Designing a nanobody against ribosomal protein L38

The surface our binder covers is made of two helical stretches and an adjoining loop, where hydrophobic side chains lie among lysines and polar groups. It belongs to 60S ribosomal protein L38 from Dikarya.

Here is the target: MPKEIRDIKEFIQIATRKDAKSARVKKTPPKVAGGKTVTKFKIRCSRYLYTLALDDAEKAEKLQQSLPPGLEVQELSASTKSKKK

And here is the starting nanobody: QVQLVESGGGLVQAGDSLRLSCAASGRTSGTKMMAWFRQAPGKEREFVAAIDLLLDITYYADSVRGRFTISKDNAKNTVNLRMNSLKSEDTAIYYCAAVNRVLGDGVGIPENYDYWGQGTQVTVSS

Computed backbone of the complex, before any changes:
């Protein structure tokens, strides 16, 4: 069951729990010029999948650096395929 | 190698405020958490407050929440503990601690911290 977290402090406390199994980090570029890249963090625990979305790239990088070293982290990027013309 | 030096301790009366400082030196670029612990004679070391130096997230023991404030000063490479409304129960040696990883759930566990200062005495009289 996904659970959305809006508070970075709560998210870090979840990420440091013993039942936190893995994390995924996905960066989604803006669809419009001048928009912001959204970074989504998902942490898989025993019961829930916890999700946090950030549109501040500096805070997102700092949060990623703060994830515990024993937590498996998978980095994903939005699928963007080159178009043949 | 991180060296921590506490300062600002002393003798104060109940109800007073006091500000402790912890100066960090050495290879501090990897330090991610700093915390204050205290120890009264004959008691175990007790968690007081911690701060995540990268994200500025603060943590407090229930016994000090609302009275103490932890903060950092990046320009001086220091962490401060402002203690308001002091009580005789706050009398202890206050230790600064640091570690090169984020703790979150484990901020209150002294064994998670790798670097410790020598401590500064705070005595609160009535």

Every structure, gain, loss and tie here is a computed estimate rather than a measurement. Residues are numbered sequentially along each chain, not by an antibody scheme. Each trial makes swaps in the best nanobody so far, which we call the reference, and is judged against it. Our first reference has no reliable placement on the target.

1. We begin in the binder's CDR2 loop with leucine 55 to phenylalanine and tyrosine 59 to phenylalanine, and get a poorer predicted binder. One swap adds an aromatic ring and the other removes a hydroxyl, but neither design sits definitely enough for us to compare contacts.

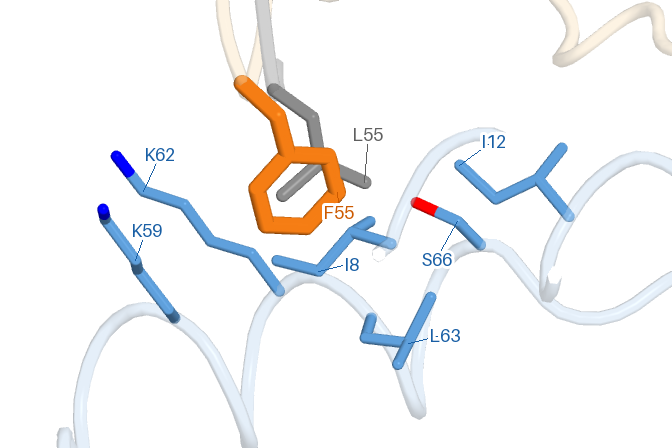
Leucine 55 to phenylalanine, with the old side chain gray, the new one orange, and target residues including Ile8, Ile12 and Leu63 blue. Each close-up shows one of several predicted models, with close polar atoms joined by dashes; the text follows the consensus of the predictions, so the two can differ.

2. Tyrosine 59 to glutamate, together with aspartate 105 to histidine in CDR3, is disfavored by the calculation. In effect, a negative charge moves between loops. The placement stays uncertain, so contacts offer no explanation.

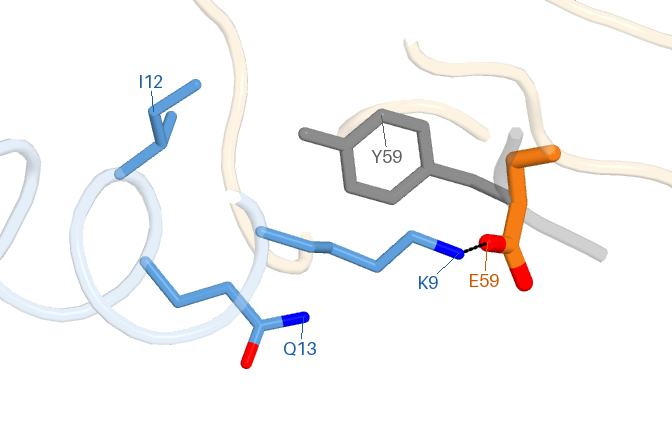
Tyrosine 59 to glutamate, with target Lys9, Ile12 and Gln13.

3. With leucine 55 to serine and, in CDR3, leucine 103 to glutamine, the nanobody is predicted to bind worse. Both swaps trade hydrophobic surface for polar groups, which may leave less to bury against the target.

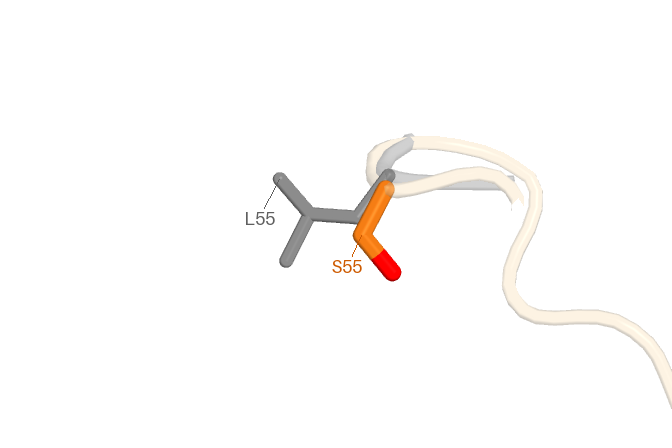
Leucine 55 to serine, the old binder overlaid on the new pose, with no target residue close enough to draw.

4. Leucine 54 to arginine and tyrosine 59 to proline are expected to make a weaker binder. CDR2 gains a positive charge and a backbone constraint. Either might be costly, but we have no trustworthy contacts to consult.

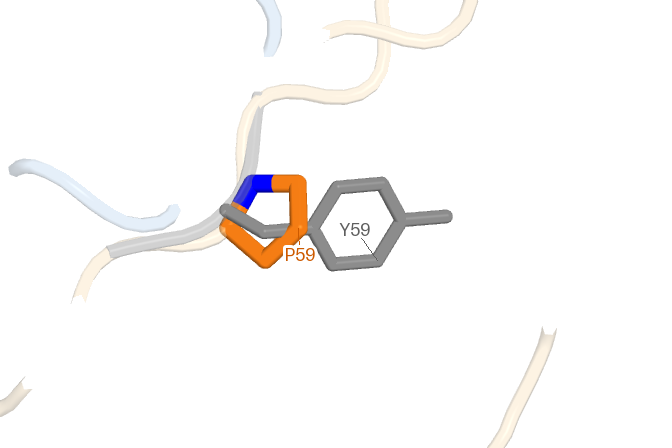
Tyrosine 59 to proline, the old binder overlaid on the new pose, with no target residue in drawing range.

5. Threonine 58 to tyrosine in CDR2, paired with glycine 104 to tryptophan in CDR3, is predicted to be harmful. Both add large rings, which the loops may accommodate poorly; the binder's position remains unresolved.

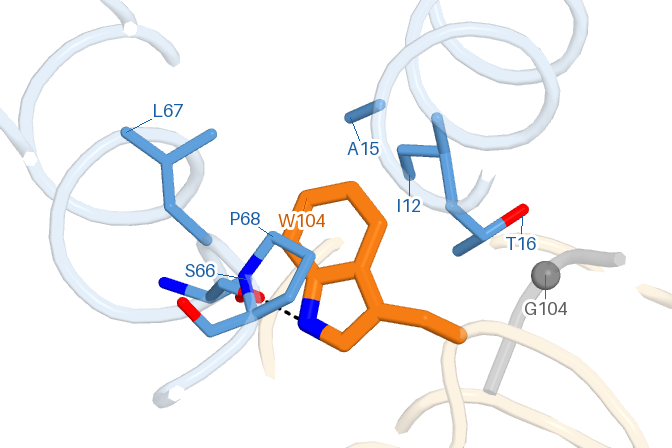
Glycine 104 to tryptophan, with target residues including Ile12, Thr16 and Pro68.

6. Leucine 55 to phenylalanine returns, now with isoleucine 57 to methionine, and gives a poorer predicted binder. Both CDR2 positions stay hydrophobic but change shape. Phe55 has appeared in two losing pairs, though never alone, so we can only suspect it.

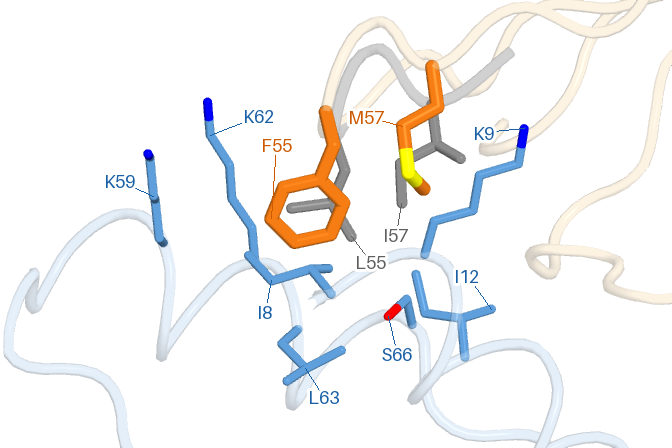
Leucine 55 to phenylalanine and isoleucine 57 to methionine, with target residues including Ile8, Lys9 and Ile12.

7. Proline 110 to alanine, in CDR3, is predicted to be harmless, leaving things about level. Ala110 makes no lasting contact with the target, which may be why losing the ring matters little. We keep the reference as it is.

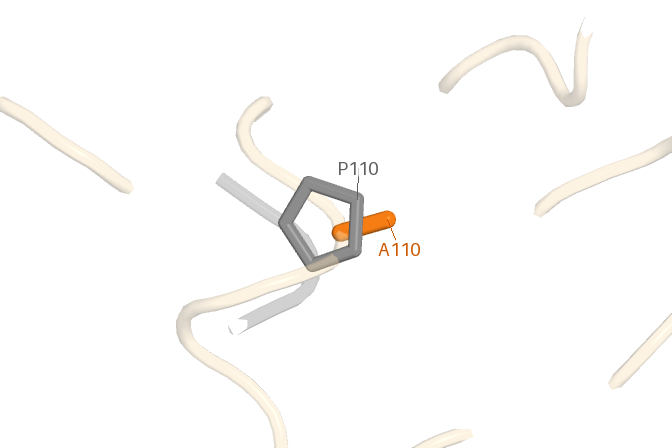
Proline 110 to alanine, with no target residue near enough to show.

8. Tyrosine 59 to glutamine, on its own, is disfavored by the calculation. Every design replacing this tyrosine has fared worse, even the one with phenylalanine. Perhaps both ring and hydroxyl matter, though only this trial isolates the position.

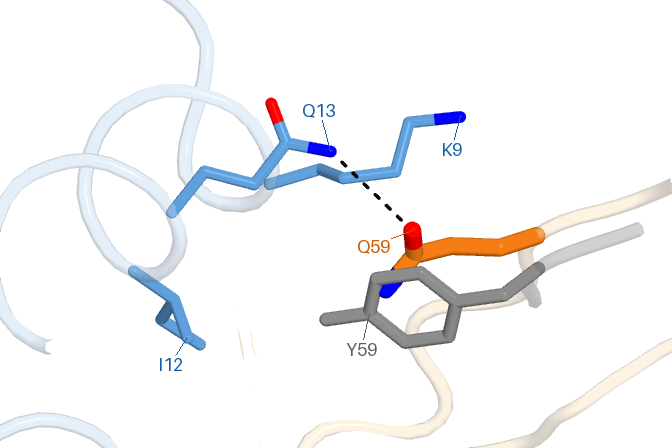
Tyrosine 59 to glutamine, with target Lys9, Ile12 and Gln13.

9. Combine leucine 54 to glutamate with glycine 104 to serine, and the design is predicted to bind worse. Either charge at position 54 has now accompanied a loss. That hints at a hydrophobic preference, but both came with a second swap and without a dependable placement.

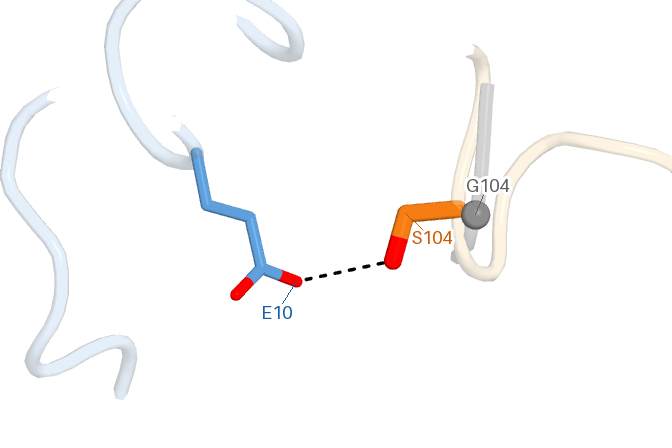
Glycine 104 to serine, the old binder overlaid on the new pose, with target Glu10.

10. Valine 102 to methionine, in CDR3, is expected to give a weaker binder. A compact, branched side chain becomes long and flexible. Shape may matter here, although the complex is too uncertain to show how.

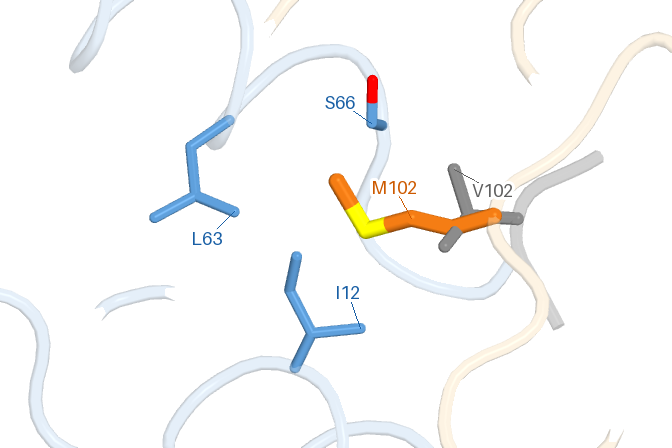
Valine 102 to methionine, with target Ile12, Leu63 and Ser66.

11. Isoleucine 57 to valine and threonine 58 to leucine are together predicted to be harmful. One CDR2 side chain shrinks while its neighbor loses a hydroxyl and grows. Again, no reliable contacts explain the result.

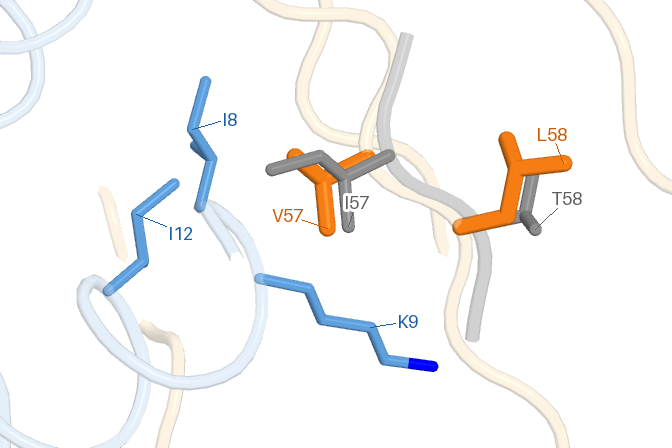
Isoleucine 57 to valine and threonine 58 to leucine, with target Ile8, Lys9 and Ile12.

12. Glycine 104 to alanine with aspartate 105 to serine yields a poorer predicted binder. CDR3 gives up some backbone freedom and a negative charge, and we cannot separate their effects. The starting nanobody remains the reference.

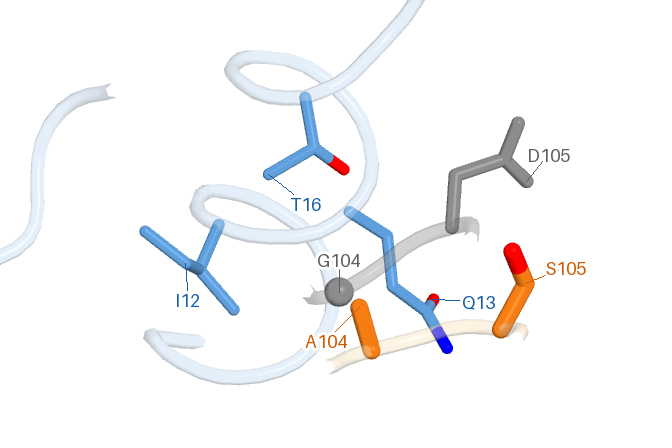
Glycine 104 to alanine and aspartate 105 to serine, with target Ile12, Gln13 and Thr16.

13. Aspartate 52 to leucine, in CDR2, gives a better predicted binder. Where the reference had no settled position, we now see Leu52 resting against target Ile12. Burying a carboxylate beside a hydrocarbon side chain costs favorable interactions with water, whereas leucine suits that environment. This plausibly lets the loop settle onto the helix. The Leu52 design becomes the reference.

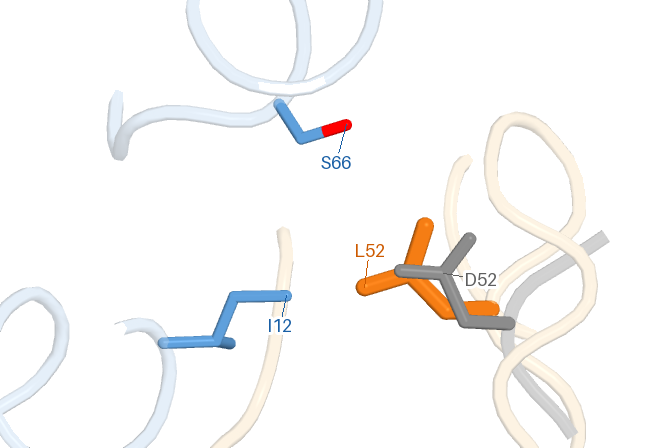
Aspartate 52 to leucine, with target Ile12 and Ser66.

14. Valine 99 to threonine and glycine 104 to serine, both in CDR3, are favored by the calculation. Position 99 has no persistent target contact before or after. Gly104 made a backbone hydrogen bond to target Thr16; Ser104 instead lies against target Gln13, a reasonable neighbor for a small polar group. Elsewhere, binder Leu55 gains contact with target Ile12 and Ser66, and binder Val102 shifts from Ser66 to target Pro68. The gain may come from this wider repacking, and neither swap can claim it alone. Both enter the reference.

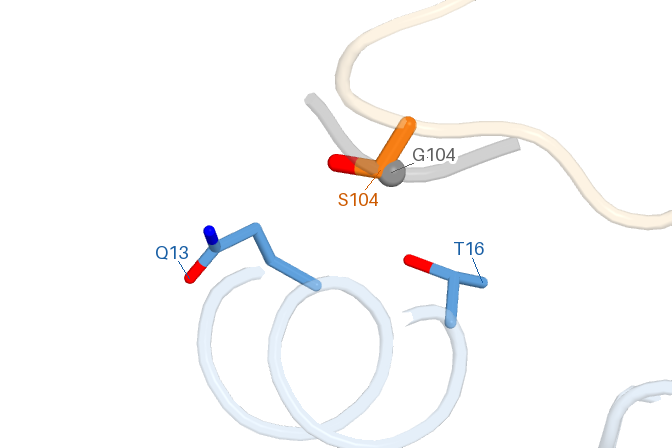
Glycine 104 to serine, with target Gln13 and Thr16.

15. Isoleucine 57 to valine, this time alone, is predicted to be harmful. Ile57 touches target Ile8 and Lys9, while the smaller valine reaches only Lys9. It probably offers too little hydrophobic surface to this helix.

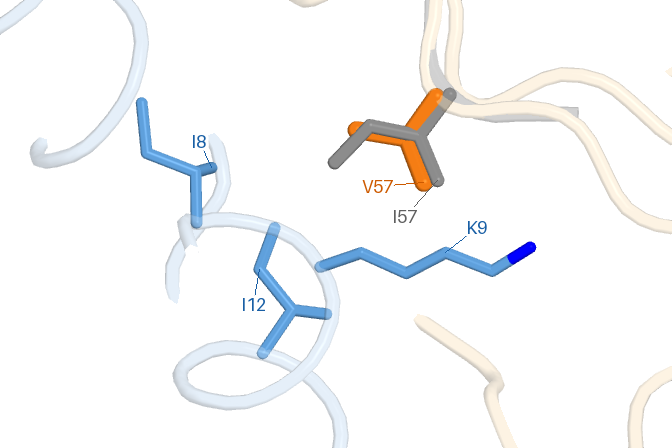
Isoleucine 57 to valine, with target Ile8, Lys9 and Ile12.

16. With isoleucine 57 to leucine, the design is predicted to bind about as well, and the reference stands. Leucine also keeps target Lys9 and loses Ile8, so that lost contact alone cannot explain valine's result. Side-chain volume, which leucine preserves, seems the likelier requirement.

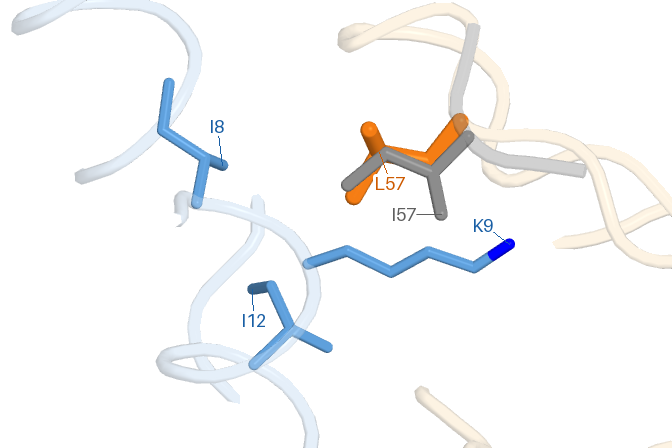
Isoleucine 57 to leucine, with target Ile8, Lys9 and Ile12.

17. Serine 104 to glycine, with glycine 108 to threonine in the same loop, is expected to make a weaker binder. Where serine sat against target Gln13, glycine only grazes Gln13 and Thr16. Position 108 has no regular partner on the target either way. Binder Val102 regains target Ser66, but Leu52 and Leu55 lose target Ile12, and Leu55 also loses Ser66. This suggests that CDR3 influences how CDR2 sits, though either swap could be responsible. Neither is kept.

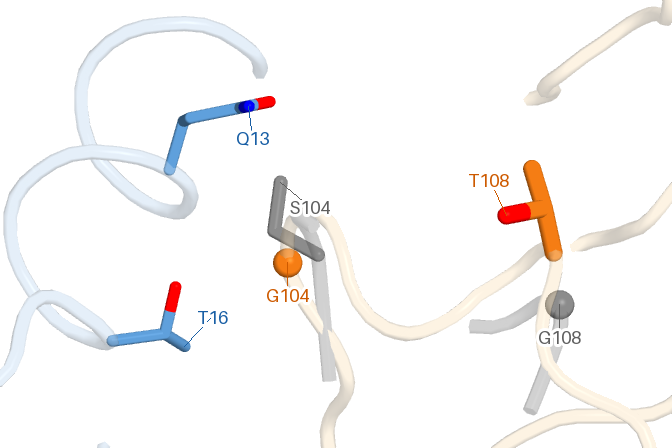
Serine 104 to glycine and glycine 108 to threonine, with target Gln13 and Thr16.

18. Aspartate 56 to glutamate with isoleucine 57 to leucine is predicted to be helpful. Position 57 keeps target Lys9 and exchanges Ile8 for Ile12, while binder Leu55 picks up Ile8. Since leucine alone was about neutral, the longer acid at 56 appears to make the difference in this setting. Yet neither acid holds a steady contact with the target, so the contacts do not tell us how. Both CDR2 swaps are carried forward.

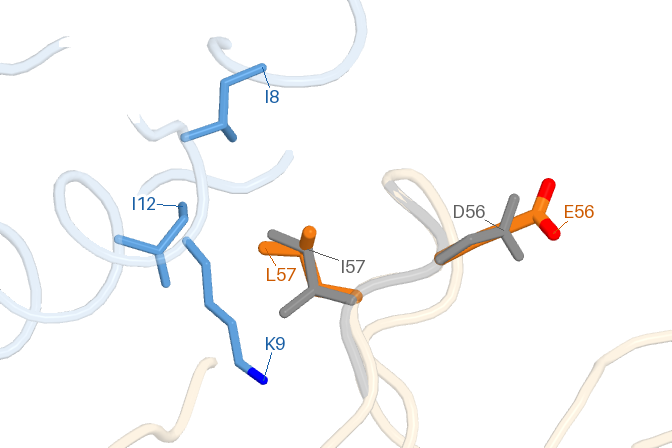
Aspartate 56 to glutamate and isoleucine 57 to leucine, with target Ile8, Lys9 and Ile12.

The design from trial 18 is the best overall, carrying Leu52, Glu56, Leu57, Thr99 and Ser104. It is a far better predicted binder than the start, although confidence in its interface is only moderate.

Here is its sequence: QVQLVESGGGLVQAGDSLRLSCAASGRTSGTKMMAWFRQAPGKEREFVAAILLLLELTYYADSVRGRFTISKDNAKNTVNLRMNSLKSEDTAIYYCAATNRVLSDGVGIPENYDYWGQGTQVTVSS

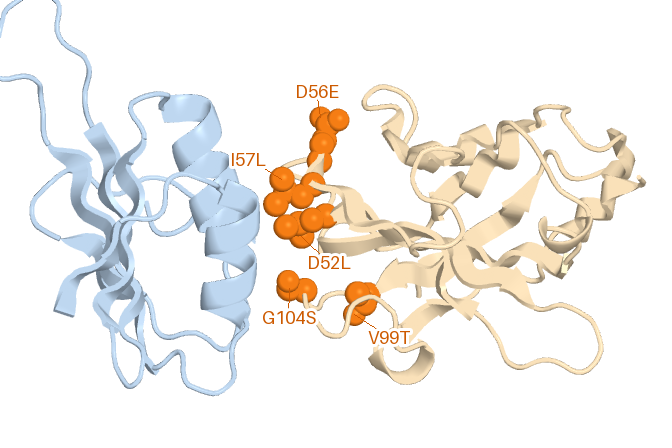
The whole final complex, with the target pale blue, the binder pale orange, and side chains that differ from the start as orange spheres.

So what does this target want? The predictions favor an aliphatic CDR2 surface against its helices. Binder Leu52 meets target Ile12, Leu57 covers target Lys9 and Ile12, and Leu55 bridges the helices through target Ile8, Ile12, Lys62, Leu63 and Ser66. Alongside, binder Leu54 lies against target Gln65, the aromatic Tyr59 against target Lys9, and the compact Val102 against target Pro68.

Polar groups complete the modelled interface. The binder's small Ser104 fits against target Gln13 and Thr16, and its Asp105 hydrogen-bonds to Gln13. Binder Thr58 makes a backbone hydrogen bond to target Lys9, and Lys32 in CDR1 bonds to the backbone of target Gln65.

As for what to avoid, single swaps show the predictions favoring leucine over aspartate at 52, isoleucine or leucine over valine at 57 and, in the starting design, tyrosine over glutamine at 59 and valine over methionine at 102. More tentatively, because those swaps came in pairs, they disfavor charge at 54, phenylalanine or serine at 55, and bulky side chains at 58 and 104.